Mutating a minibinder against a bacterial potassium channel domain

The target was the inward rectifier potassium channel C-terminal domain-containing protein from bacteria.

Target sequence: MSLALATGLFFARFSRPTARIIFSKQALIAPYQSGTSLQFRIANLRDNVIVDLEGKLLLMTVENNSGQLRRRYYELKLERQSINFFPLAWTVVHPIDESSPFFGKNDSDLASLQAEIMILIKGFDDTFSQVVHTRYSYRFDEILWGARFVPIFYIDKQGDVILELDRISETVTAELA

Starting minibinder sequence: SLKLKMTPKQFEALKKEVKRLAKKHGVDVDVDNVKQINDLKKLFKELRKKGLAKYFPEIDDFLNEIPDN

The predicted pose of the binder on its target:
Amino acid sequence: MSLALATGLFFARFSRPTARIIFSKQALIAPYQSGTSLQFRIANLRDNVIVDLEGKLLLMTVENNSGQLRRRYYELKLERQSINFFPLAWTVVHPIDESSPFFGKNDSDLASLQAEIMILIKGFDDTFSQVVHTRYSYRFDEILWGARFVPIFYIDKQGDVILELDRISETVTAELA
Amino acid sequence: SLKLKMTPKQFEALKKEVKRLAKKHGVDVDVDNVKQINDLKKLFKELRKKGLAKYFPEIDDFLNEIPDN
């Protein structure tokens, strides 16, 4: 390997820091209060503490305007735009009220729109005193309708909180109203 | 299967942040006697009673995500 190539690989490893956050395989359309919500779940893979964790979600669609295909972007309001403390896991929720671009839509509608949910997670890594980012997305065929995430935390014999990371994507059926 | 454990470092950082946020909203909490997760659950239930969950929604997240023993 040439010195120039080795140097480039080294800088790529030390470029802008990313959070080591794992995402559930699917986003869910789940029961929420008196209606529904779009949900997904994230977990912190490191033993660090991330504070002031913020989420920003956009829905991207491809829409037909008088025979011309155009991309559209809609901000998805979150139940909470941020959390103060992210040690293990967070379930991110977009309530589907009448102002939501998801309101009144089914899975066939999202497929026709080629819907893709774009996610940016930003936080402050308190251990290294630096801002970290991660990105993710869910296409329409990565959305599971009528489901609820199963609990994945338990307390072990030593009294420690354990997150079952391999179950982060695990769901049960939940009827939608 | 992969399992993640809340470390002692993460637990102490959580207690520190809970104390800081409560104080910001006019509530002084003693976290020195919070030694186990069940002590933290009790503290979070008390903070919810005091109306802090609207400022610190992690209280509800914690109580909903961590099972009772």

All structures and binding outcomes here are computational predictions, and none was measured in an assay.

The first step made F56Y, with which the binder likely ranked below the incumbent, the best design so far, in predicted binding. The binder's Phe56 sat in a loop and only grazed the target's Asn84. Tyrosine added just a hydroxyl, yet the complex could no longer be modelled with confidence. So faint a contact did not explain the loss, and Phe56 stayed.

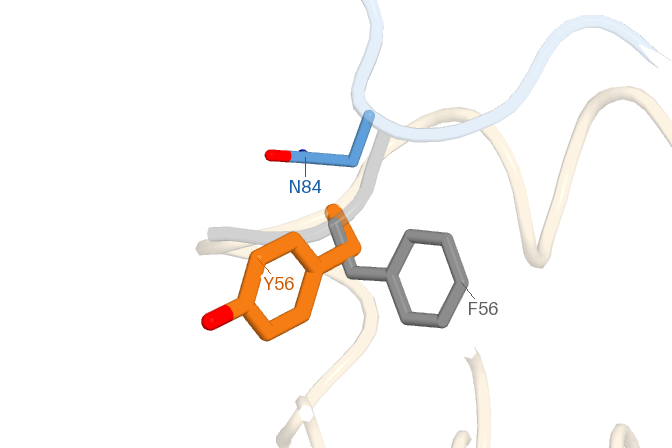
F56Y beside the target's Asn84, with the old side chain in gray, the new one in orange and target residues in blue. The close-ups each come from a single predicted structure, whose polar contacts are dashed; the text follows the consensus of the predictions, so the two can differ.

N69L yielded a binder predicted to grip the target about as firmly as the incumbent. The binder's last residue rested against the target's Ile155 as either asparagine or leucine. A greasier partner might seem to suit isoleucine, but a chain end may be too mobile to profit from it. The mutation was not kept.

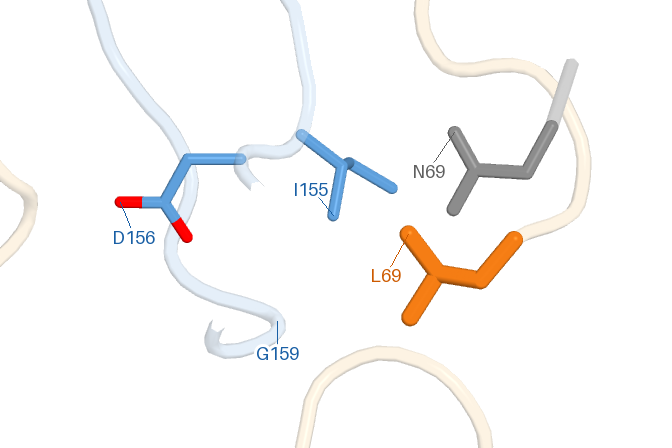
N69L with the target's Ile155, Asp156 and Gly159.

Introduced into the incumbent, L14M produced no net change in computed binding. Leu14, in the binder's first helix, packed against the target's Phe85. The longer, more flexible methionine kept that contact and also reached the target's Pro87, but the added reach brought no evident benefit, so leucine remained.

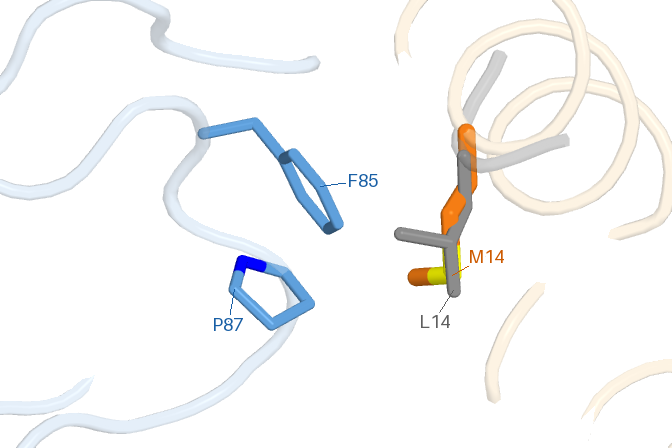
L14M with the target's Phe85 and Pro87.

Were L14V and D61E adopted together, the target was expected to be held about equally tightly. The binder's Val14 met the target's Phe85 and Pro87, as methionine had. In the third helix, Asp61 had formed a salt bridge with the target's Arg80, whereas Glu61 only brushed the target's Trp90. Meanwhile the binder's Lys9 gained a salt bridge to the target's Asp47. Gains and losses may have cancelled, and neither mutation was kept.

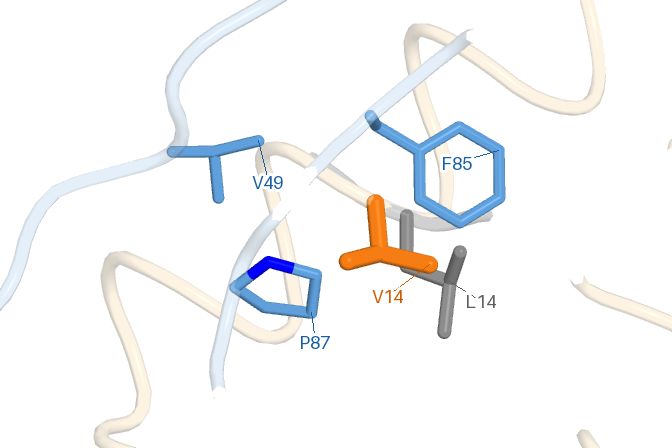
L14V with the target's Val49, Phe85 and Pro87.

With K3R and Q10E, the binder might well bind less avidly, the prediction suggested. Lys3, on the binder's strand, had hydrogen-bonded to the target's Tyr154 and lain against its Ile162. Gln10, in the first helix, had packed on the target's Asp47 and hydrogen-bonded to the backbone of its Asn48 and Pro87. No reliable placement emerged for the mutant. Glutamate lacks glutamine's hydrogen-bond donor and would put a negative charge beside Asp47, a plausible cause, though K3R could also have contributed. Both were dropped.

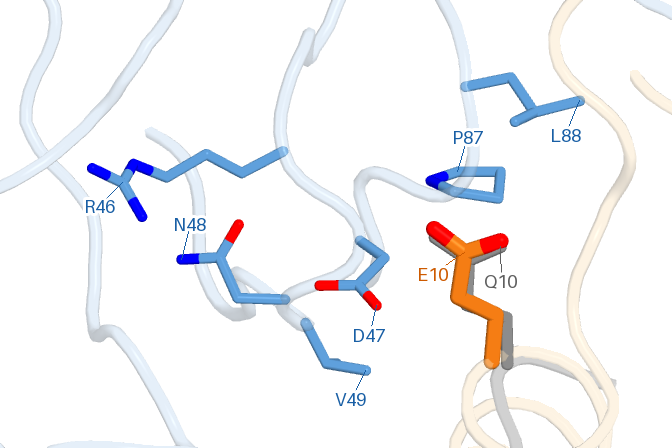
Q10E with the target's Arg46, Asp47, Asn48, Val49, Pro87 and Leu88.

When E65H was introduced, the prediction showed steady binding. Glu65, in the binder's third helix, had leaned on the target's Phe153, while histidine found no lasting partner. The binder's Ile66 also lost the target's Val161, and its Glu17 came near the like-charged Asp52 of the target. The Glu65 contact therefore seemed dispensable, but the incumbent stood.

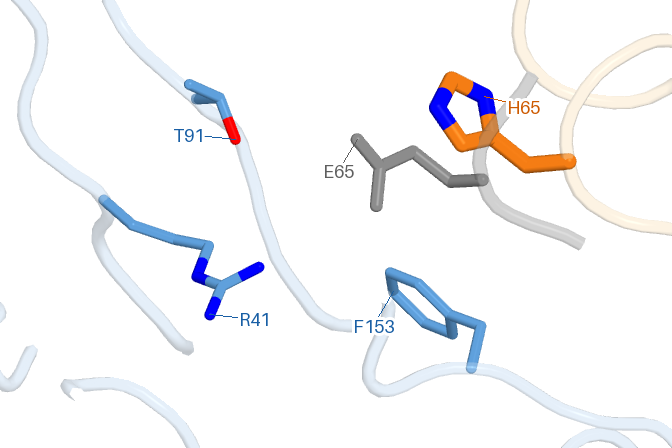
E65H with the target's Arg41, Thr91 and Phe153.

With S1Y and K5N, the binder likely fell below the incumbent in predicted binding. The binder's Ser1 had touched the target's Asp166, and Lys5, on the strand, had packed along the target's Asp160 and Ile162 while forming a salt bridge with the former. The mutant's position on the target was uncertain. Asparagine is shorter and less suited to strands, and tyrosine added bulk at the chain's tip, but the two effects could not be separated. Neither was retained.

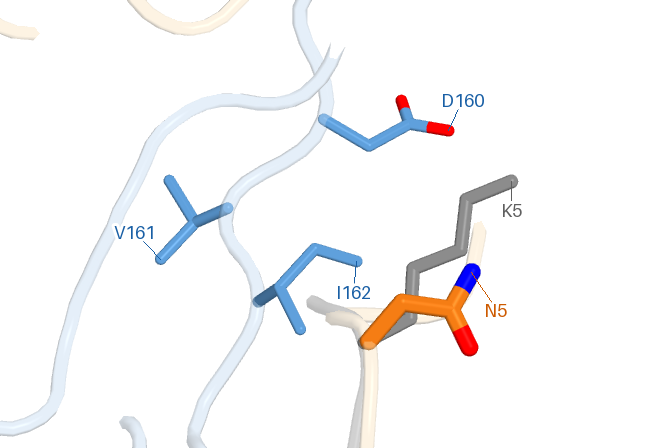
K5N with the target's Asp160, Val161 and Ile162.

L4D and L21F yielded a binder predicted to grip less firmly. Leu4, in the binder's strand, had paired its backbone with the target's Leu163 and nestled among the target's Leu45, Leu163 and Leu165. Leu21, in the first helix, had rested on the target's Asn84. The mutant gave no trustworthy complex. Placing a charge among leucines was probably costly, although the larger Phe21 might have shared the blame. Both were discarded.

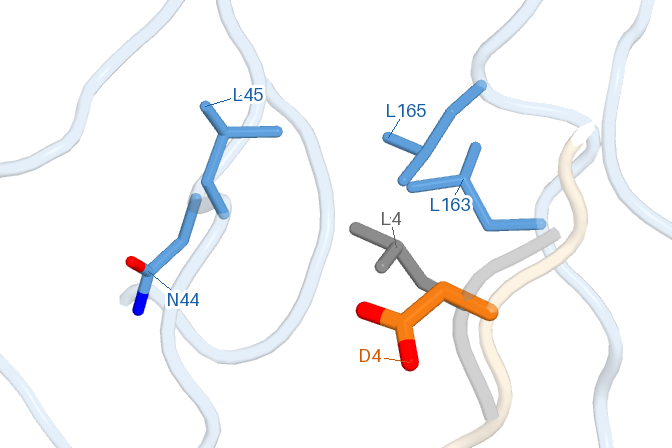
L4D with the target's Asn44, Leu45, Leu163 and Leu165.

Introduced into the incumbent, K9S left computed binding essentially unchanged. Lys9, in the binder's first helix, had only skimmed the target's Thr127, and serine made a similarly faint contact with the target's Asp47. Neither side chain appeared to contribute much, and lysine stayed.

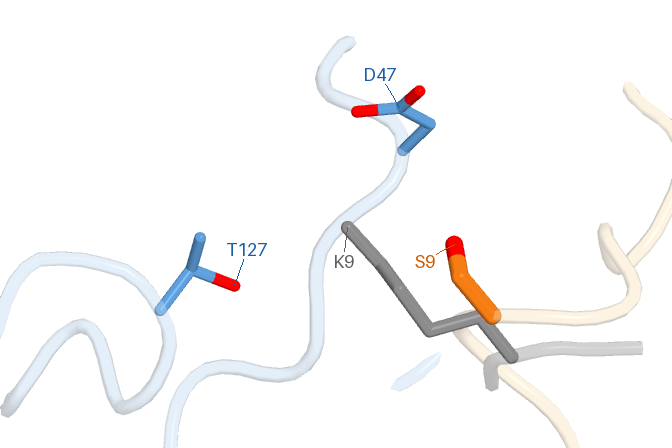
K9S with the target's Asp47 and Thr127.

Should K5M and D61N be adopted, the model indicated, the target would be held about as tightly as before. The binder's Met5 preserved the packing on the target's Asp160 and Ile162 without the salt bridge, and Asn61 retained only a glancing contact with the target's Arg80. Two salt bridges thus vanished at no apparent net cost, perhaps because exposed ion pairs gain little over contact with water. The pair was not carried forward.

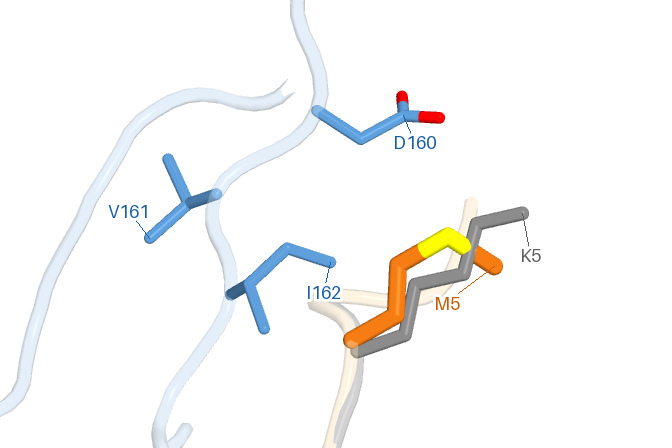
K5M with the target's Asp160, Val161 and Ile162.

With E17A, the binder might well bind just as before, according to the prediction. Glu17, in the binder's first helix, had lain against the target's Phe85, and alanine was too short to keep a steady contact. This packing seemed to matter little, and the incumbent was unchanged.

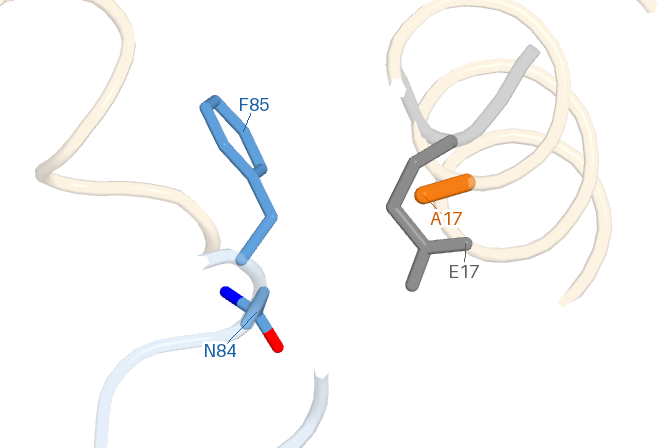
E17A with the target's Asn84 and Phe85.

On introducing L4I, the prediction was for tighter binding. The binder's Ile4 kept the backbone hydrogen bond to the target's Leu163 and the packing on its Leu165, but no longer packed against its Leu45 or Leu163. The contacts alone did not explain the gain. Isoleucine branches close to the backbone and favors strands, so it may have steadied the pairing with the target's strand while staying hydrophobic. L4I entered the incumbent.

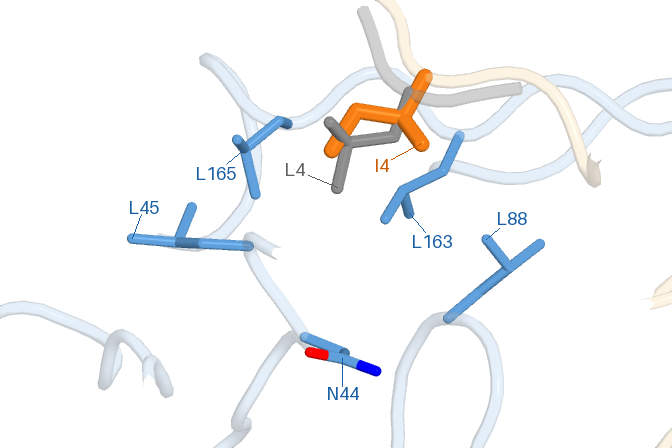
L4I with the target's Asn44, Leu45, Leu88, Leu163 and Leu165.

With L2K and E58D, the binder likely ranked far above the new incumbent in predicted binding. The binder's Lys2 kept leucine's backbone pairing and packing with the target's Leu165, though a hydrogen bond to the target's Asp166 lapsed. In the third helix, Asp58 preserved glutamate's links to the target's Arg80, Ile83 and Asn84 backbone, but shed its other contacts with Asn84 and Phe85.

Elsewhere, the binder's Gln36 gained a hydrogen bond to the backbone of the target's Gln158, while its Phe62 and Ile66 gained packing on the target's Phe153 and Tyr154, respectively. The binder's Leu21 and Pro57 lost packing on the target's Asn84 and Arg80. The shorter acid may have let the helix settle differently, but neither mutation was tested alone. Both were carried forward.

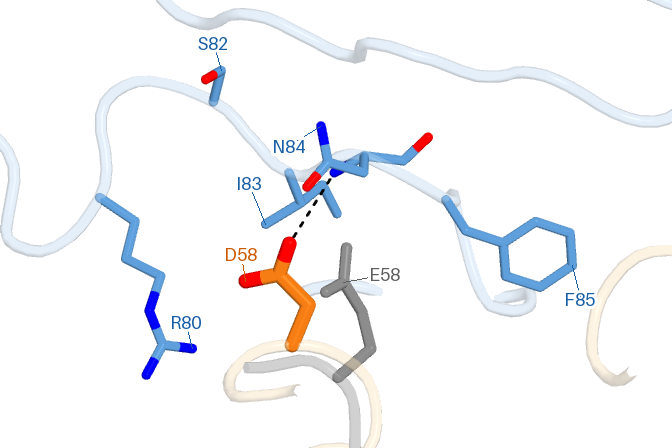
E58D with the target's Arg80, Ser82, Ile83, Asn84 and Phe85.

K9R yielded a binder expected to grip about as firmly as this incumbent. Where the binder's Lys9 had grazed the target's Val49 and Thr127, arginine formed both a salt bridge and a backbone hydrogen bond with the target's Asp47. These attractive-looking contacts may only have repaid the cost of immobilizing a long, well-hydrated side chain. The mutation was not kept.

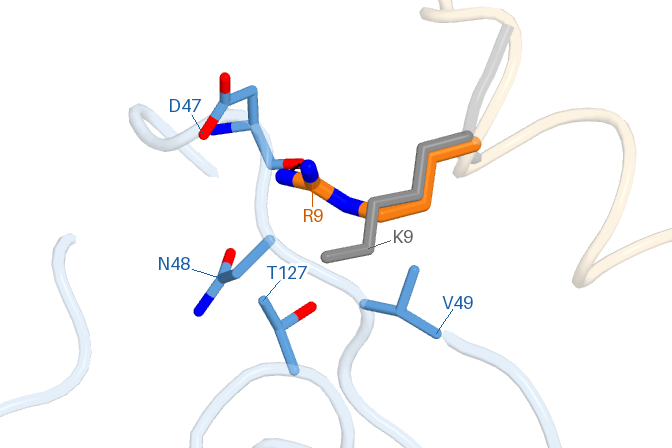
K9R with the target's Asp47, Asn48, Val49 and Thr127.

Introduced into the incumbent, K5Y produced a large loss in computed binding. The binder's Tyr5 still packed on the target's Asp160 and Ile162, but the salt bridge disappeared, as did the contact between the binder's Asn69 and the target's Ile155. Methionine had given up the same bridge in an earlier design without evident harm, so charge alone was an unlikely explanation. A broad, rigid ring may have fitted worse than a slender chain. Lys5 stayed.

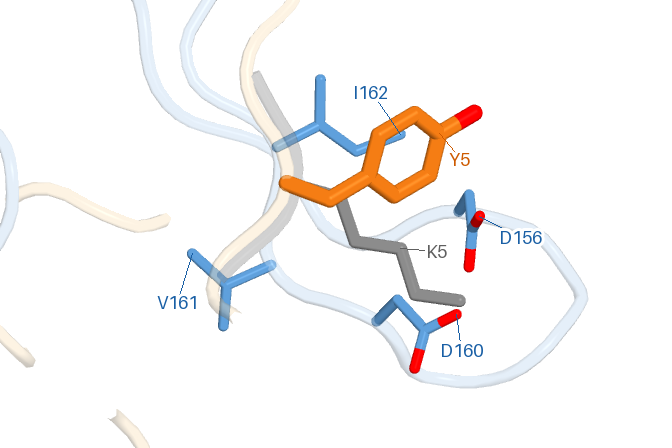
K5Y with the target's Asp156, Asp160, Val161 and Ile162.

Were A13Y and L14E adopted, the target was predicted to be held far more weakly. In the binder's first helix, Ala13 had fitted against the target's Val49 and Phe85. Tyrosine kept Val49 but traded Phe85 for Val51 and Asn84, while Glu14 brought a charge against the target's nonpolar Phe85 and Pro87. The binder's Gln10 and Glu65 gained packing, but its Phe62 lost the target's Pro87 and Phe153, and its Gln36 lost the bond to the target's Gln158. Bulk, misplaced charge or both may have unseated the binder, and the pair was rejected.

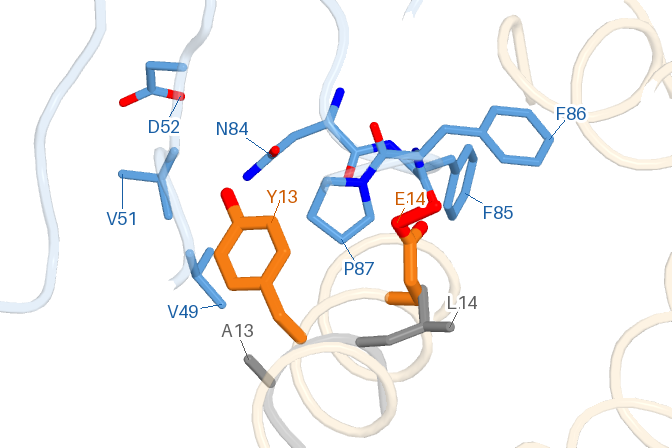
A13Y and L14E with the target's Val49, Val51, Asp52, Asn84, Phe85, Phe86 and Pro87.

With K9F and F62W, the binder might well bind more avidly, the model suggested. The binder's Phe9 packed on the target's Val49, which lysine had only skimmed. In the third helix, Trp62 kept the target's Pro87 and Phe153 and extended to its Val161. The binder's Leu21 and Asp58 regained contacts with the target's Asn84, and its Pro57 hydrogen-bonded to the target's Arg80, although Asp58 lost its salt bridge and Ala13 left the target's Phe85. Broader nonpolar packing plausibly drove the gain, with neither ring individually credited. Both joined the incumbent.

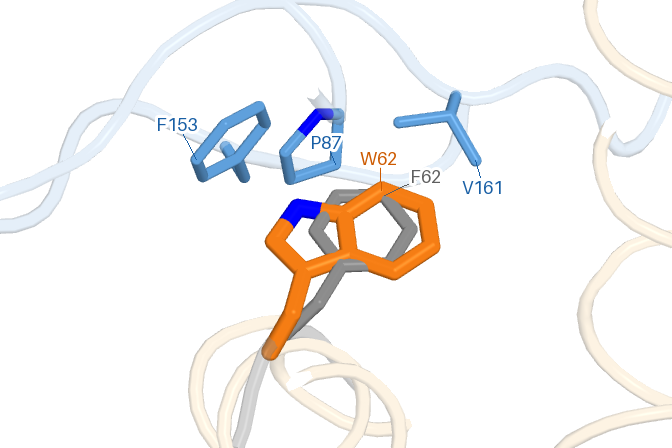
F62W with the target's Pro87, Phe153 and Val161.

When Q10T was introduced, the prediction showed far looser binding. The binder's Gln10 had packed on the target's Asp47 and hydrogen-bonded to the backbone of its Asn48, and with threonine the binder could not be placed dependably. Threonine is probably too short for that bond and is less comfortable in a helix. Together with the earlier glutamate variant, this suggested a need for both reach and a hydrogen-bond donor. Gln10 was retained.

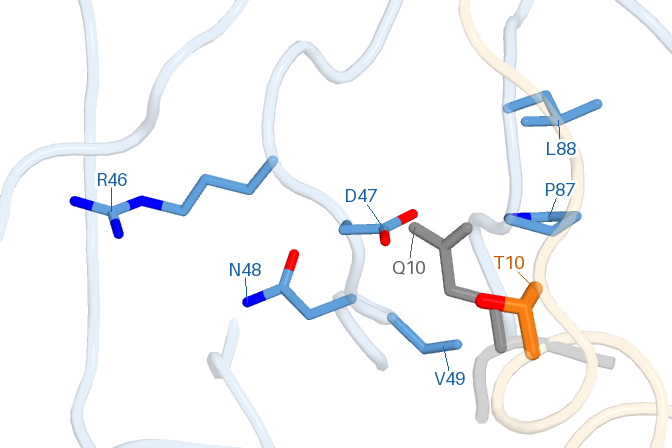
Q10T with the target's Arg46, Asp47, Asn48, Val49, Pro87 and Leu88.

The best design overall carried L2K, L4I, K9F, E58D and F62W. It ranked far above the start in predicted binding, with a confidently modelled interface.

Final sequence: SKKIKMTPFQFEALKKEVKRLAKKHGVDVDVDNVKQINDLKKLFKELRKKGLAKYFPDIDDWLNEIPDN

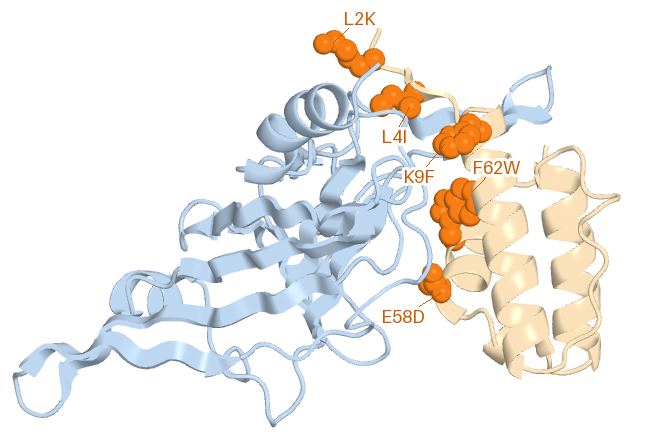
The whole final complex, with the target in pale blue, the binder in pale orange and side chains that differ from the start as orange spheres.

For this target, the predictions favored a binder whose residues 2 to 6 paired through the backbone with the target's Val161, Leu163 and Leu165. Along that stretch, they favored hydrophobic, strand-forming isoleucine at position 4 and a slender side chain, such as lysine, at position 5. In the first helix, they favored glutamine at 10 to reach the backbone of the target's Asn48, and alanine at 13 with a nonpolar residue at 14 beside the target's Val49 and Phe85.

Two further preferences emerged only as pairs. One was lysine at binder position 2 with aspartate at 58, near the target's Ile83 and Asn84. The other was aromatic rings at 9 and 62, the first on the target's Val49 and the second across its Pro87, Phe153 and Val161, a nonpolar surface that the binder's Ile37 and Ile66 extended over the target's Ile155.

The predictions disfavored tyrosine at binder positions 5 and 56 and threonine at 10. They also cautioned against acids at 4, 10 and 14 and bulk at 13, though each was tested only alongside another mutation. Positions 17, 65 and 69 tolerated the changes tried, and adding or removing salt bridges generally mattered less to predicted binding than the fit of the side chains.